The target is the small ribosomal subunit protein uS15m, a mitochondrial ribosome component, from the sea krait Laticauda laticaudata. Its binding site is a helical surface mixing hydrophobic and basic side chains, bordered by loops.

Target sequence: MPGLSRKKKKREKVKMKKEQLAAKVRRSPSDCGSAEVQVAYLTAMILTLKEHLHMHPKDKVNLTHMMIATDRRTVLLKYLRNTRYDTFENTCKQLGIEYLPPPQYRRKITRRAAVKKEFRAMVG

Starting binder, a 65-residue miniprotein: MSEEELREKLEEYVEEMERLAKERGYGYGWLLRDIAEIVEYHLAEGYDPEDVLEMAETVFEYVKR

A model of the two together, with the target as the first chain:
């Protein structure tokens, strides 16, 4: 029987990659909804789409999918960085993601802390 | 536009996108690096640079927003 395996092969490659990466960050065997698992799934999709676009650079539909996946992953990574920094670092390390933090990471927190400190001294 | 001019334009797009990613932060650096790799692959293998021009322009407009 020929020849329906191309679509199944691609889908199975993505599925295998998703589980490979999710296993590296998963908190428990049943964890399928955490931000770090979602980052892993999106990373697998991005890598597979990158390989596809190497062969098919005019495939605008899949370029759009890659851009959306990258944006969604960025949102989740920003969430992790701001709420669970240890998990954020582990996720980037395990998945090979070099996260480039924005300039705002240098932080209004430092200015807020200085202003708050001055205010307390005055009152205090 | 000659193939050589297209190559220069594509390289300028990649350089500008990387600059924007650093200025604006977030995860655009990953997208830019992935796309730059694809563009460079096509140029190195001698494929038609027009095949990747639309890709580069689409990503540039996306990141610029």
């Amino acid at each position: 029987m020929p020849g329906l395996s191309r679509k199944k092969k691609k889908r199975e490659k993505v599925k295998m990659k998703k589980e490979q990466l999710a296993a590296k960050v998963r908190r428990s065997p049943s964890d399928c909804g955490s931000a770090e698992v979602q980052v892993a799934y999106l990373t697998a999709m991005i890598l597979t789409l990158k390989e596809h676009l190497h062969m098919h650079p005019k495939d605008k539909v899949n370029l759009t999918h890659m851009m959306i996946a990258t944006d969604r992953r960025t949102v989740l990574l920003k969430y992790l960085r701001n709420t669970r920094y240890d998990t954020f670092e582990n996720t980037c390390k395990q998945l090979g993601i070099e996260y480039l933090p924005p300039p705002q990471y240098r932080r209004k927190i430092t200015r807020r802390a200085a202003v708050k400190k001055e205010f307390r001294a005055m009152v205090g | 536009m000659s193939e050589e001019e297209l190559r220069e334009k594509l390289e300028e797009y990649v350089e500008e996108m990387e600059r924007l990613a650093k200025e604006r932060g977030y995860g655009y650096g990953w997208l830019l690096r992935d796309i730059a790799e694809i563009v460079e692959y096509h140029l190195a293998e001698g494929y038609d640079p027009e095949d990747v021009l639309e890709m580069a322009e689409t990503v540039f407009e996306y990141v610029k927003r």

All structures and binding outcomes here are computed, not measured. Each step edits the baseline, meaning the best design so far, which initially engages the target mainly through its second and third helices.

## Step 1

Predicted binding after I35F + I38Q is much weaker. In helix 2, Ile35 only grazes target Leu63, while Ile38 rests against target Leu53 and His54. The variant has no reliable modelled placement, so explanations are tentative: phenylalanine may crowd the interface, or polar glutamine may suit that hydrophobic contact poorly.

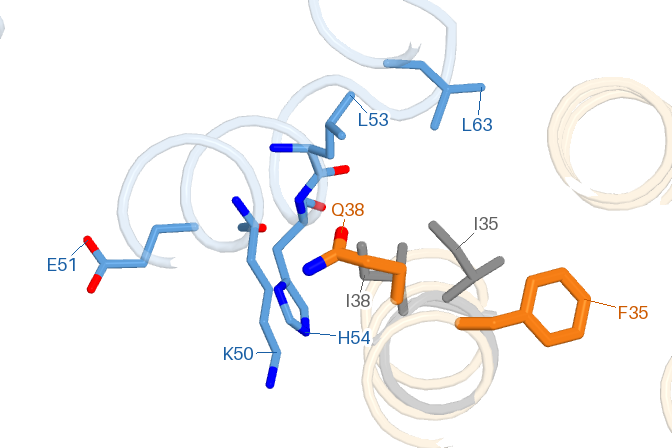
I35F + I38Q overlaid on the baseline pose near Leu53, His54 and Leu63, with old side chains gray, new ones orange and target residues blue. Throughout, dashed lines are the polar contacts of just the one model drawn; a bond that most other predictions lack is treated as absent in the text.

## Step 2

Introduced into the baseline, Y41A + D51L produces a large predicted loss in binding, and docking becomes uncertain. Alanine removes the helix 2 ring that meets target His54, and leucine cannot keep Asp51's salt bridge from helix 3 to target Lys58.

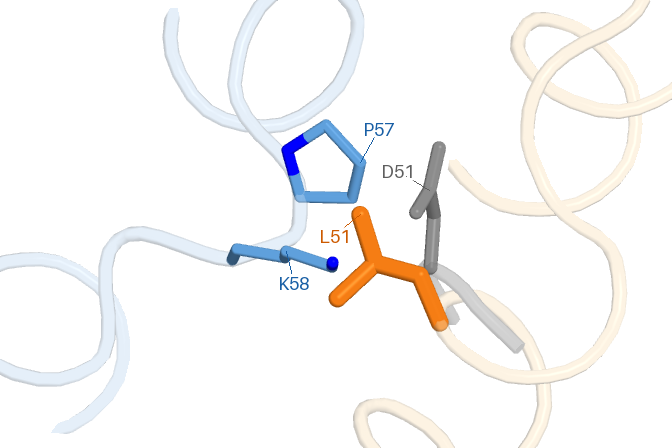
D51L overlaid near target Pro57 and Lys58.

## Step 3

Versus the baseline, Y26I + Y41Q is predicted to bind far worse. Loop residue Tyr26 lies against target Lys78, and Tyr41 against target His54. No dependable pose emerges, perhaps because neither replacement offers a broad aromatic face.

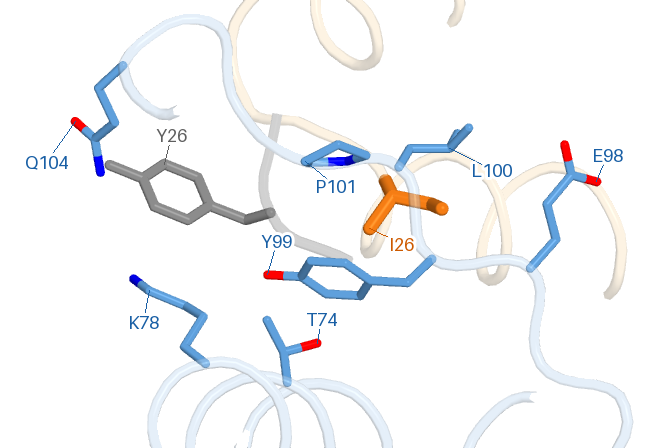
Y26I overlaid near target Thr74, Lys78 and Tyr99.

## Step 4

With R33K + H42A, the binder is expected to hold the target much more loosely, with no settled pose. In helix 2, Arg33 pairs with target Glu98, while His42 touches target Pro57 and hydrogen-bonds to the His54 backbone. Lysine keeps the charge, but alanine cannot supply that hydrogen bond.

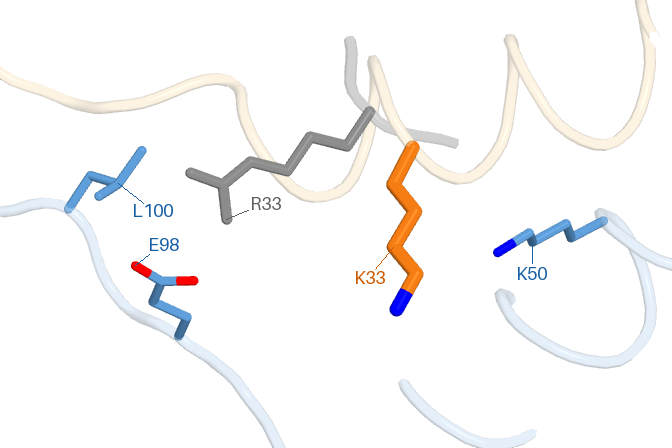
R33K overlaid near target Glu98 and Leu100.

## Step 5

Computed binding after L31M + Y62G is far weaker, and the placement is unreliable. Leu31 in helix 2 and Tyr62 in helix 3 both cover target Met67. Methionine stays hydrophobic, but glycine removes a whole ring and may loosen the helix.

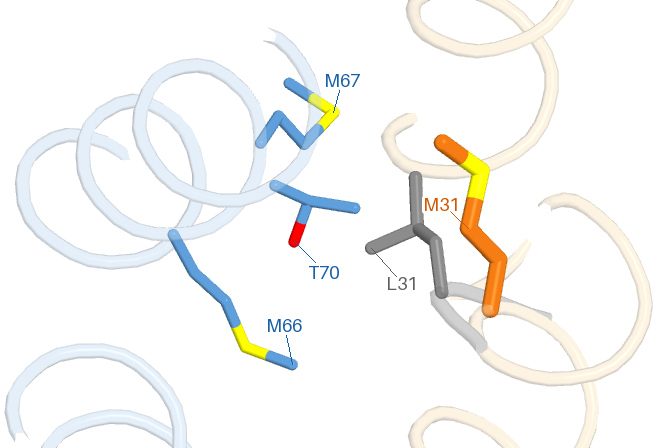
L31M overlaid near target Met66, Met67 and Thr70.

## Step 6

Y41R + E54D produces a large drop in predicted binding, leaving the pose unresolved. Arginine trades the ring against target His54 for a positive charge near an already basic surface. Aspartate shortens Glu54 in helix 3, possibly straining its salt bridge to target Lys60.

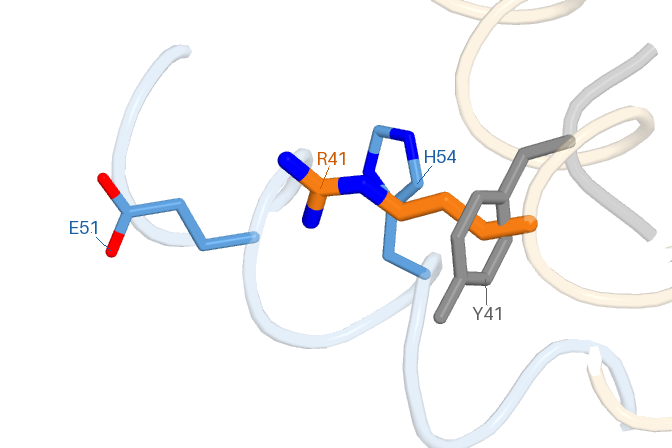
Y41R overlaid near target Glu51 and His54.

## Step 7

Against the baseline, H42K + T58E is modelled to bind much worse, without a trustworthy pose. Flexible lysine may not reproduce His42's hydrogen bond to the target backbone. Glutamate puts a charge where Thr58, in helix 3, meets hydrophobic target Leu63.

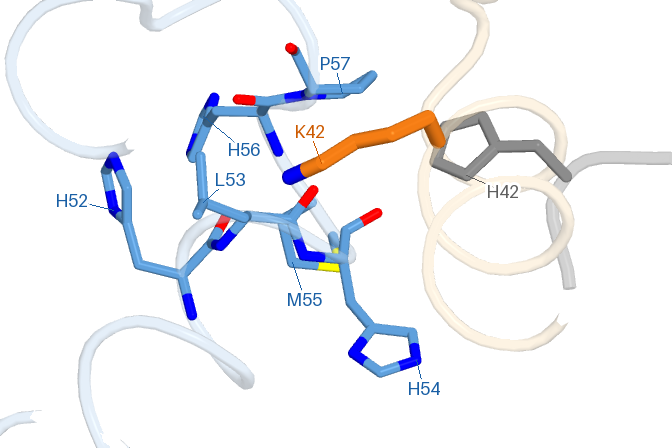
H42K overlaid near target His54 and Pro57.

## Step 8

Carrying L31Q + V59L, the binder is predicted to grip far more loosely, and its position is unclear. Glutamine makes the contact with target Met67 polar, while leucine adds bulk where Val59, in helix 3, meets target Leu63. Either could disturb this hydrophobic patch.

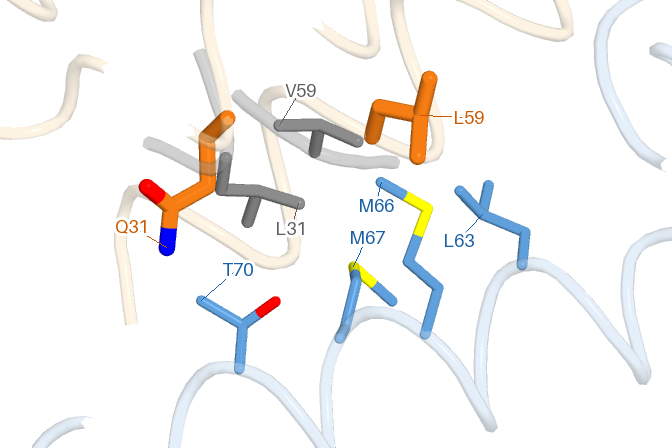
L31Q + V59L overlaid near target Leu63, Met66 and Met67.

## Step 9

Expected binding after K22L + H42F is much weaker, with no convincing placement. Lys22 in helix 1 only brushes target Pro103. Phenylalanine retains a ring at position 42 but cannot hydrogen-bond to the target's His54 backbone, which may matter more.

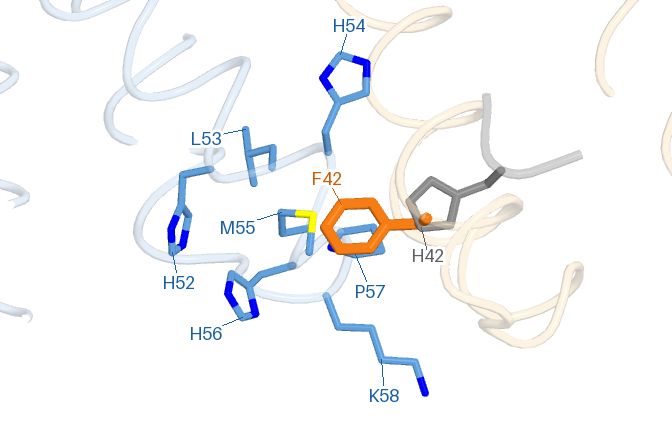
H42F overlaid near target His54 and Pro57.

## Step 10

G29K + R33K brings a large computed loss in binding and an indeterminate pose. Gly29 in helix 2 skims target Leu100, so a long side chain may not fit. Lysine at 33 may also pair with target Glu98 less well than arginine does.

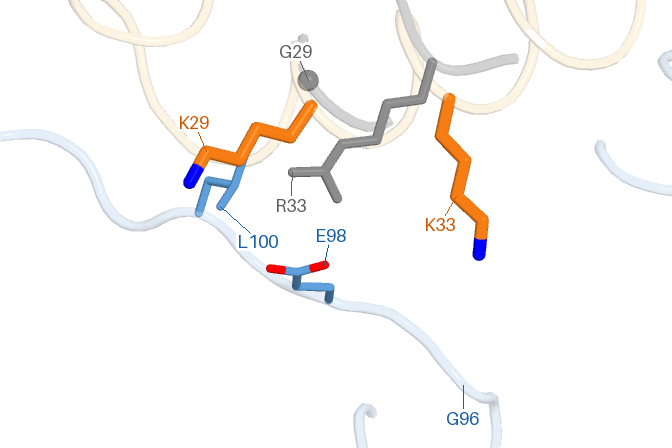
G29K + R33K overlaid near target Gly96, Glu98 and Leu100.

## Step 11

Versus the baseline, R33A + Y41N is expected to bind far worse. Alanine cannot form the salt bridge to target Glu98, and asparagine offers target His54 less surface than tyrosine. Docking is again too uncertain to reveal new contacts.

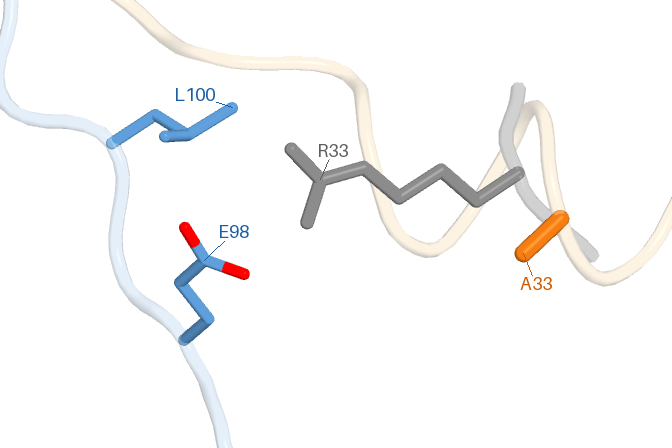
R33A overlaid near target Glu98 and Leu100.

## Step 12

With G27Q + D34E, the binder is predicted to bind more tightly, and this becomes the baseline. Loop residue Gly27 had little contact with target Thr70 and Thr74; Gln27 hydrogen-bonds to target Arg81. In helix 2, the longer Glu34 keeps Asp34's salt bridge to target Lys50 and contact with Met66, and also reaches Arg73 and Ile46.

The pose shifts: Trp30 trades side-on contact with target Glu98 and Tyr99 for Phe88 and Leu100, Leu31 gains target Thr70, and Tyr26 leaves target Lys78. The new polar pairings may help, but neither edit is tested alone.

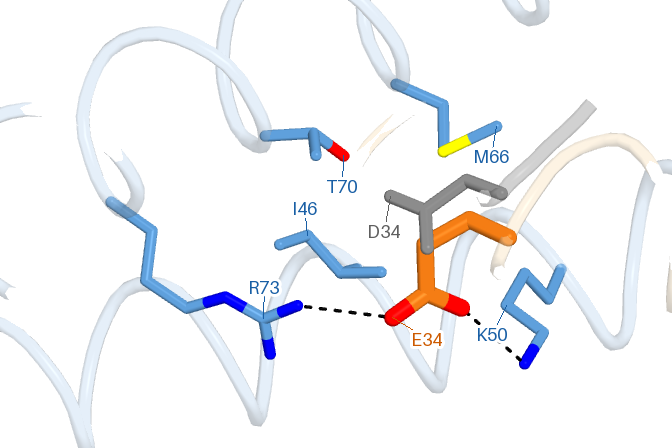
D34E near target Ile46, Lys50 and Arg73, with the old binder overlaid on the new pose.

## Step 13

Predicted binding after E18Y + E40D is much weaker. Both glutamates were peripheral, near target Arg106 and Arg120 respectively. Tyr18 in helix 1 now meets target Pro103, and Asp40 in helix 2 meets target Val123. However, the pose moves, breaking the contacts of Gln27, Trp30 and Glu34 with target Arg81, Phe88 and Ile46 respectively, which may outweigh the additions.

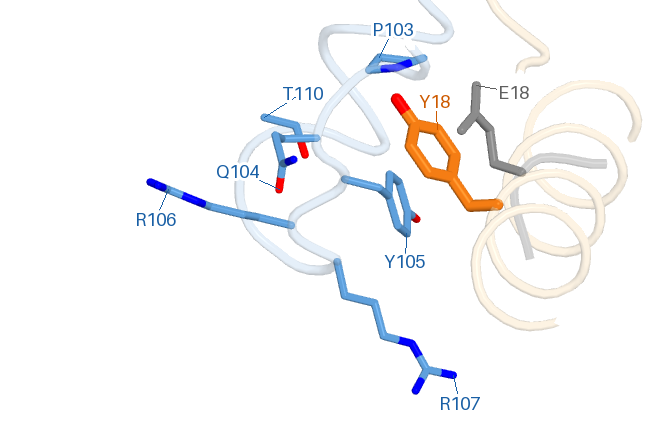
E18Y near target Pro103 and Arg106.

## Step 14

Introduced into the baseline, P49Y + F60L produces a predicted gain in binding and is carried forward. Neither helix 3 position contacts the target steadily, before or after, so the effect is presumably indirect, perhaps through the binder's own fold.

In the shifted pose, Glu23 and Tyr26 form backbone-to-backbone hydrogen bonds with target Gln104 and Pro101, and Tyr26 regains target Lys78. The Arg81, Phe88 and Ile46 contacts vanish here too, so losing them cannot alone explain step 13.

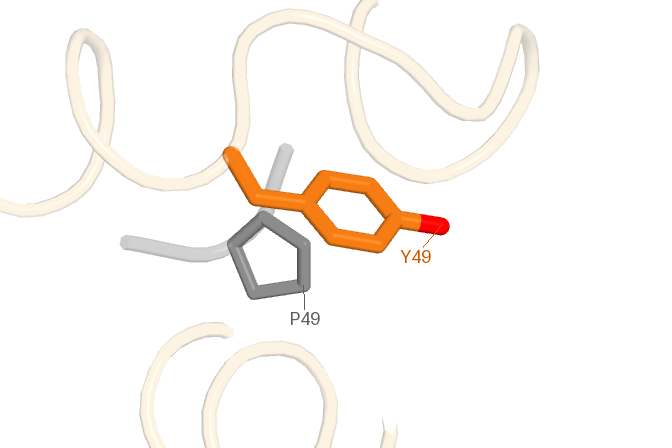
P49Y, with no target residue close enough to draw.

## Step 15

Versus the baseline, L31F + E54Y is computed to bind far worse. Phe31 meets target Met67 and Thr70 as leucine did, while Tyr54 touches target Lys60 but forfeits the salt bridge. The pose shifts, and the backbone bonds to target Pro101 and Gln104 disappear. Extra bulk or lost charge could be responsible.

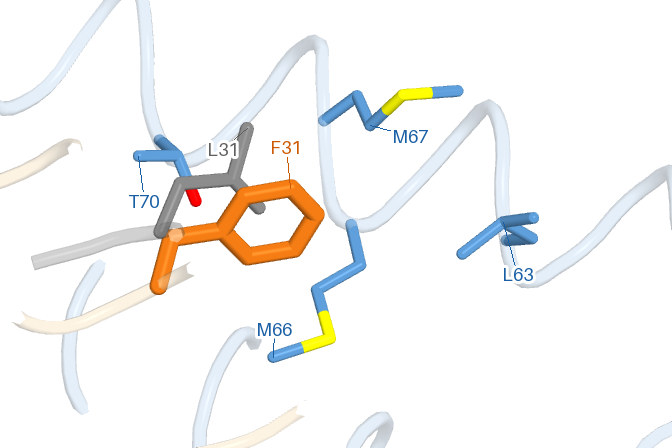
L31F near target Met67 and Thr70.

## Step 16

With E34D + M55F, the binder is expected to bind more loosely. Asp34 keeps target Lys50 and Met66, and Phe55 in helix 3 keeps methionine's partners, target Leu53, Pro57 and Leu63. These contacts do not explain the decline, though a rigid ring may fit less comfortably than a flexible chain.

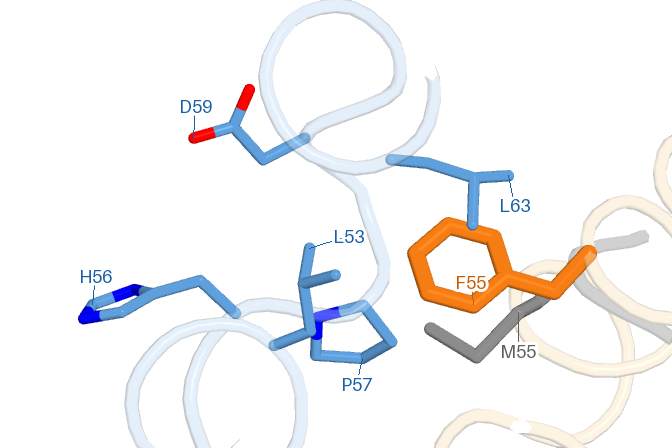
M55F near target Leu53, Pro57 and Leu63.

## Step 17

Modelled binding after H42N + E54K is much weaker. Asn42 loses the hydrogen bond to target His54 and scarcely reaches Pro57. Lys54 reverses the charge facing target Lys60 and loses steady contact. The distant backbone bonds to target Pro101 and Gln104 also go, suggesting that the disturbance spreads.

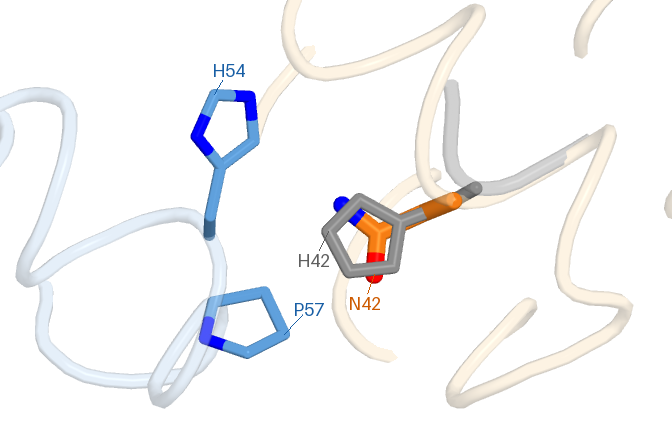
H42N near target His54 and Pro57, with the old binder overlaid on the new pose.

## Step 18

R19E + E34D produces a gain in predicted binding and becomes the baseline. Position 19 in helix 1 has no steady target contact either way, Asp34 retains target Lys50 and Met66, and Trp30 loses target Thr74. Contacts offer no explanation, but added negative charge may suit this basic target. Since E34D also appears in step 16, M55F looks the likelier liability there.

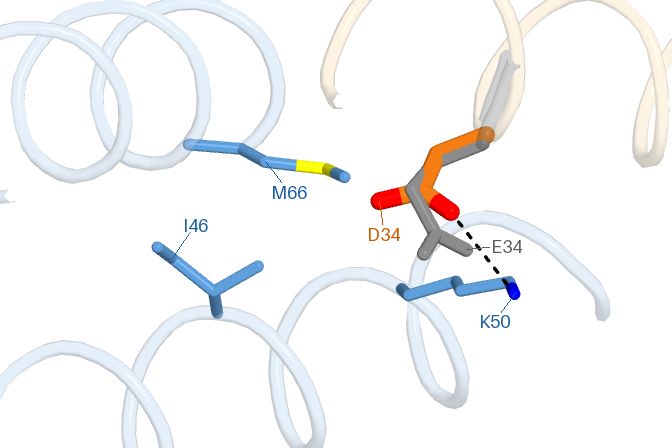
E34D near target Ile46, Lys50 and Met66.

## Step 19

Against the baseline, Y26F + T58R is predicted to bind worse. Phe26 keeps target Lys78 but leaves Pro101 through Pro103 for Thr74, Leu77, Phe88 and Tyr99. The backbone bonds to target Pro101 and Gln104 are lost. Arg58 retains target Leu63 but brings positive charge beside target Lys60, a plausible repulsion.

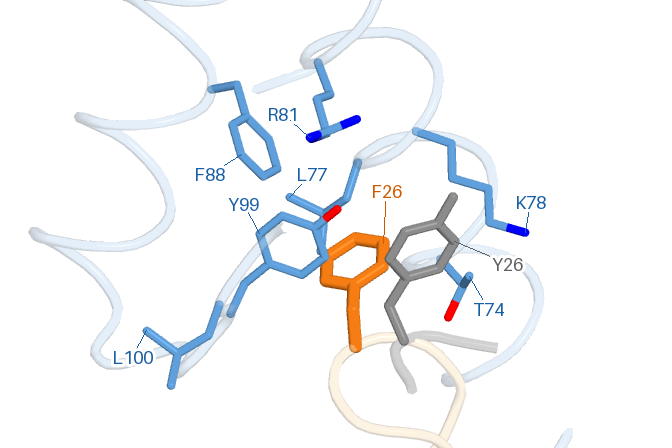
Y26F near target Leu77, Lys78, Phe88 and Tyr99.

## What this target wants

The best design comes from step 18. It carries R19E + G27Q + P49Y + F60L and is predicted to bind far better than the start, with a confidently modelled interface.

Final sequence: MSEEELREKLEEYVEEMEELAKERGYQYGWLLRDIAEIVEYHLAEGYDYEDVLEMAETVLEYVKR

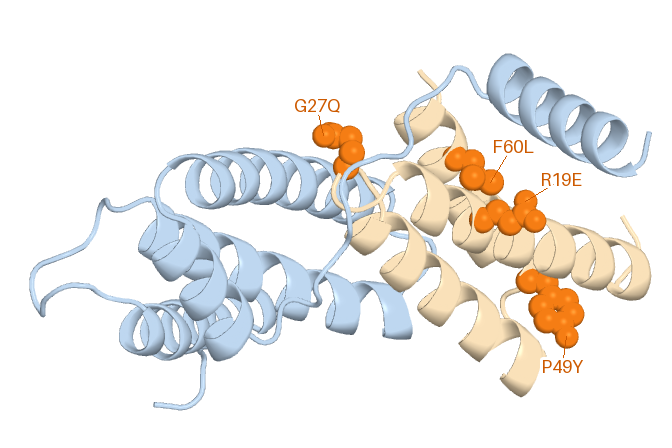
The final complex, with the target pale blue, the binder pale orange and side chains that differ from the start as orange spheres.

The predictions favor keeping the binder's hydrophobic contacts: Trp30 against target Leu77, Ile97 and Leu100; Leu31 and Tyr62 over target Met67; and Ile38, Met55, Thr58 and Val59 along target Leu53 and Leu63. Around these, they favor acids at 34 and 37 facing target Lys50, Glu54 facing target Lys60, and Arg33 facing target Glu98. Position 34 accepts aspartate or glutamate.

At one end, the preferred designs keep Tyr41 and the hydrogen-bonding His42 at target His54. At the other, Tyr26 and Glu23 pair with the backbone of the target's proline-rich loop.

The predictions disfavor removing interface rings, adding bulk or polarity to the hydrophobic patch, and placing positive charge near target Lys60, while positions away from the interface appear worth varying. Because every edit comes paired with another, these preferences remain inferences.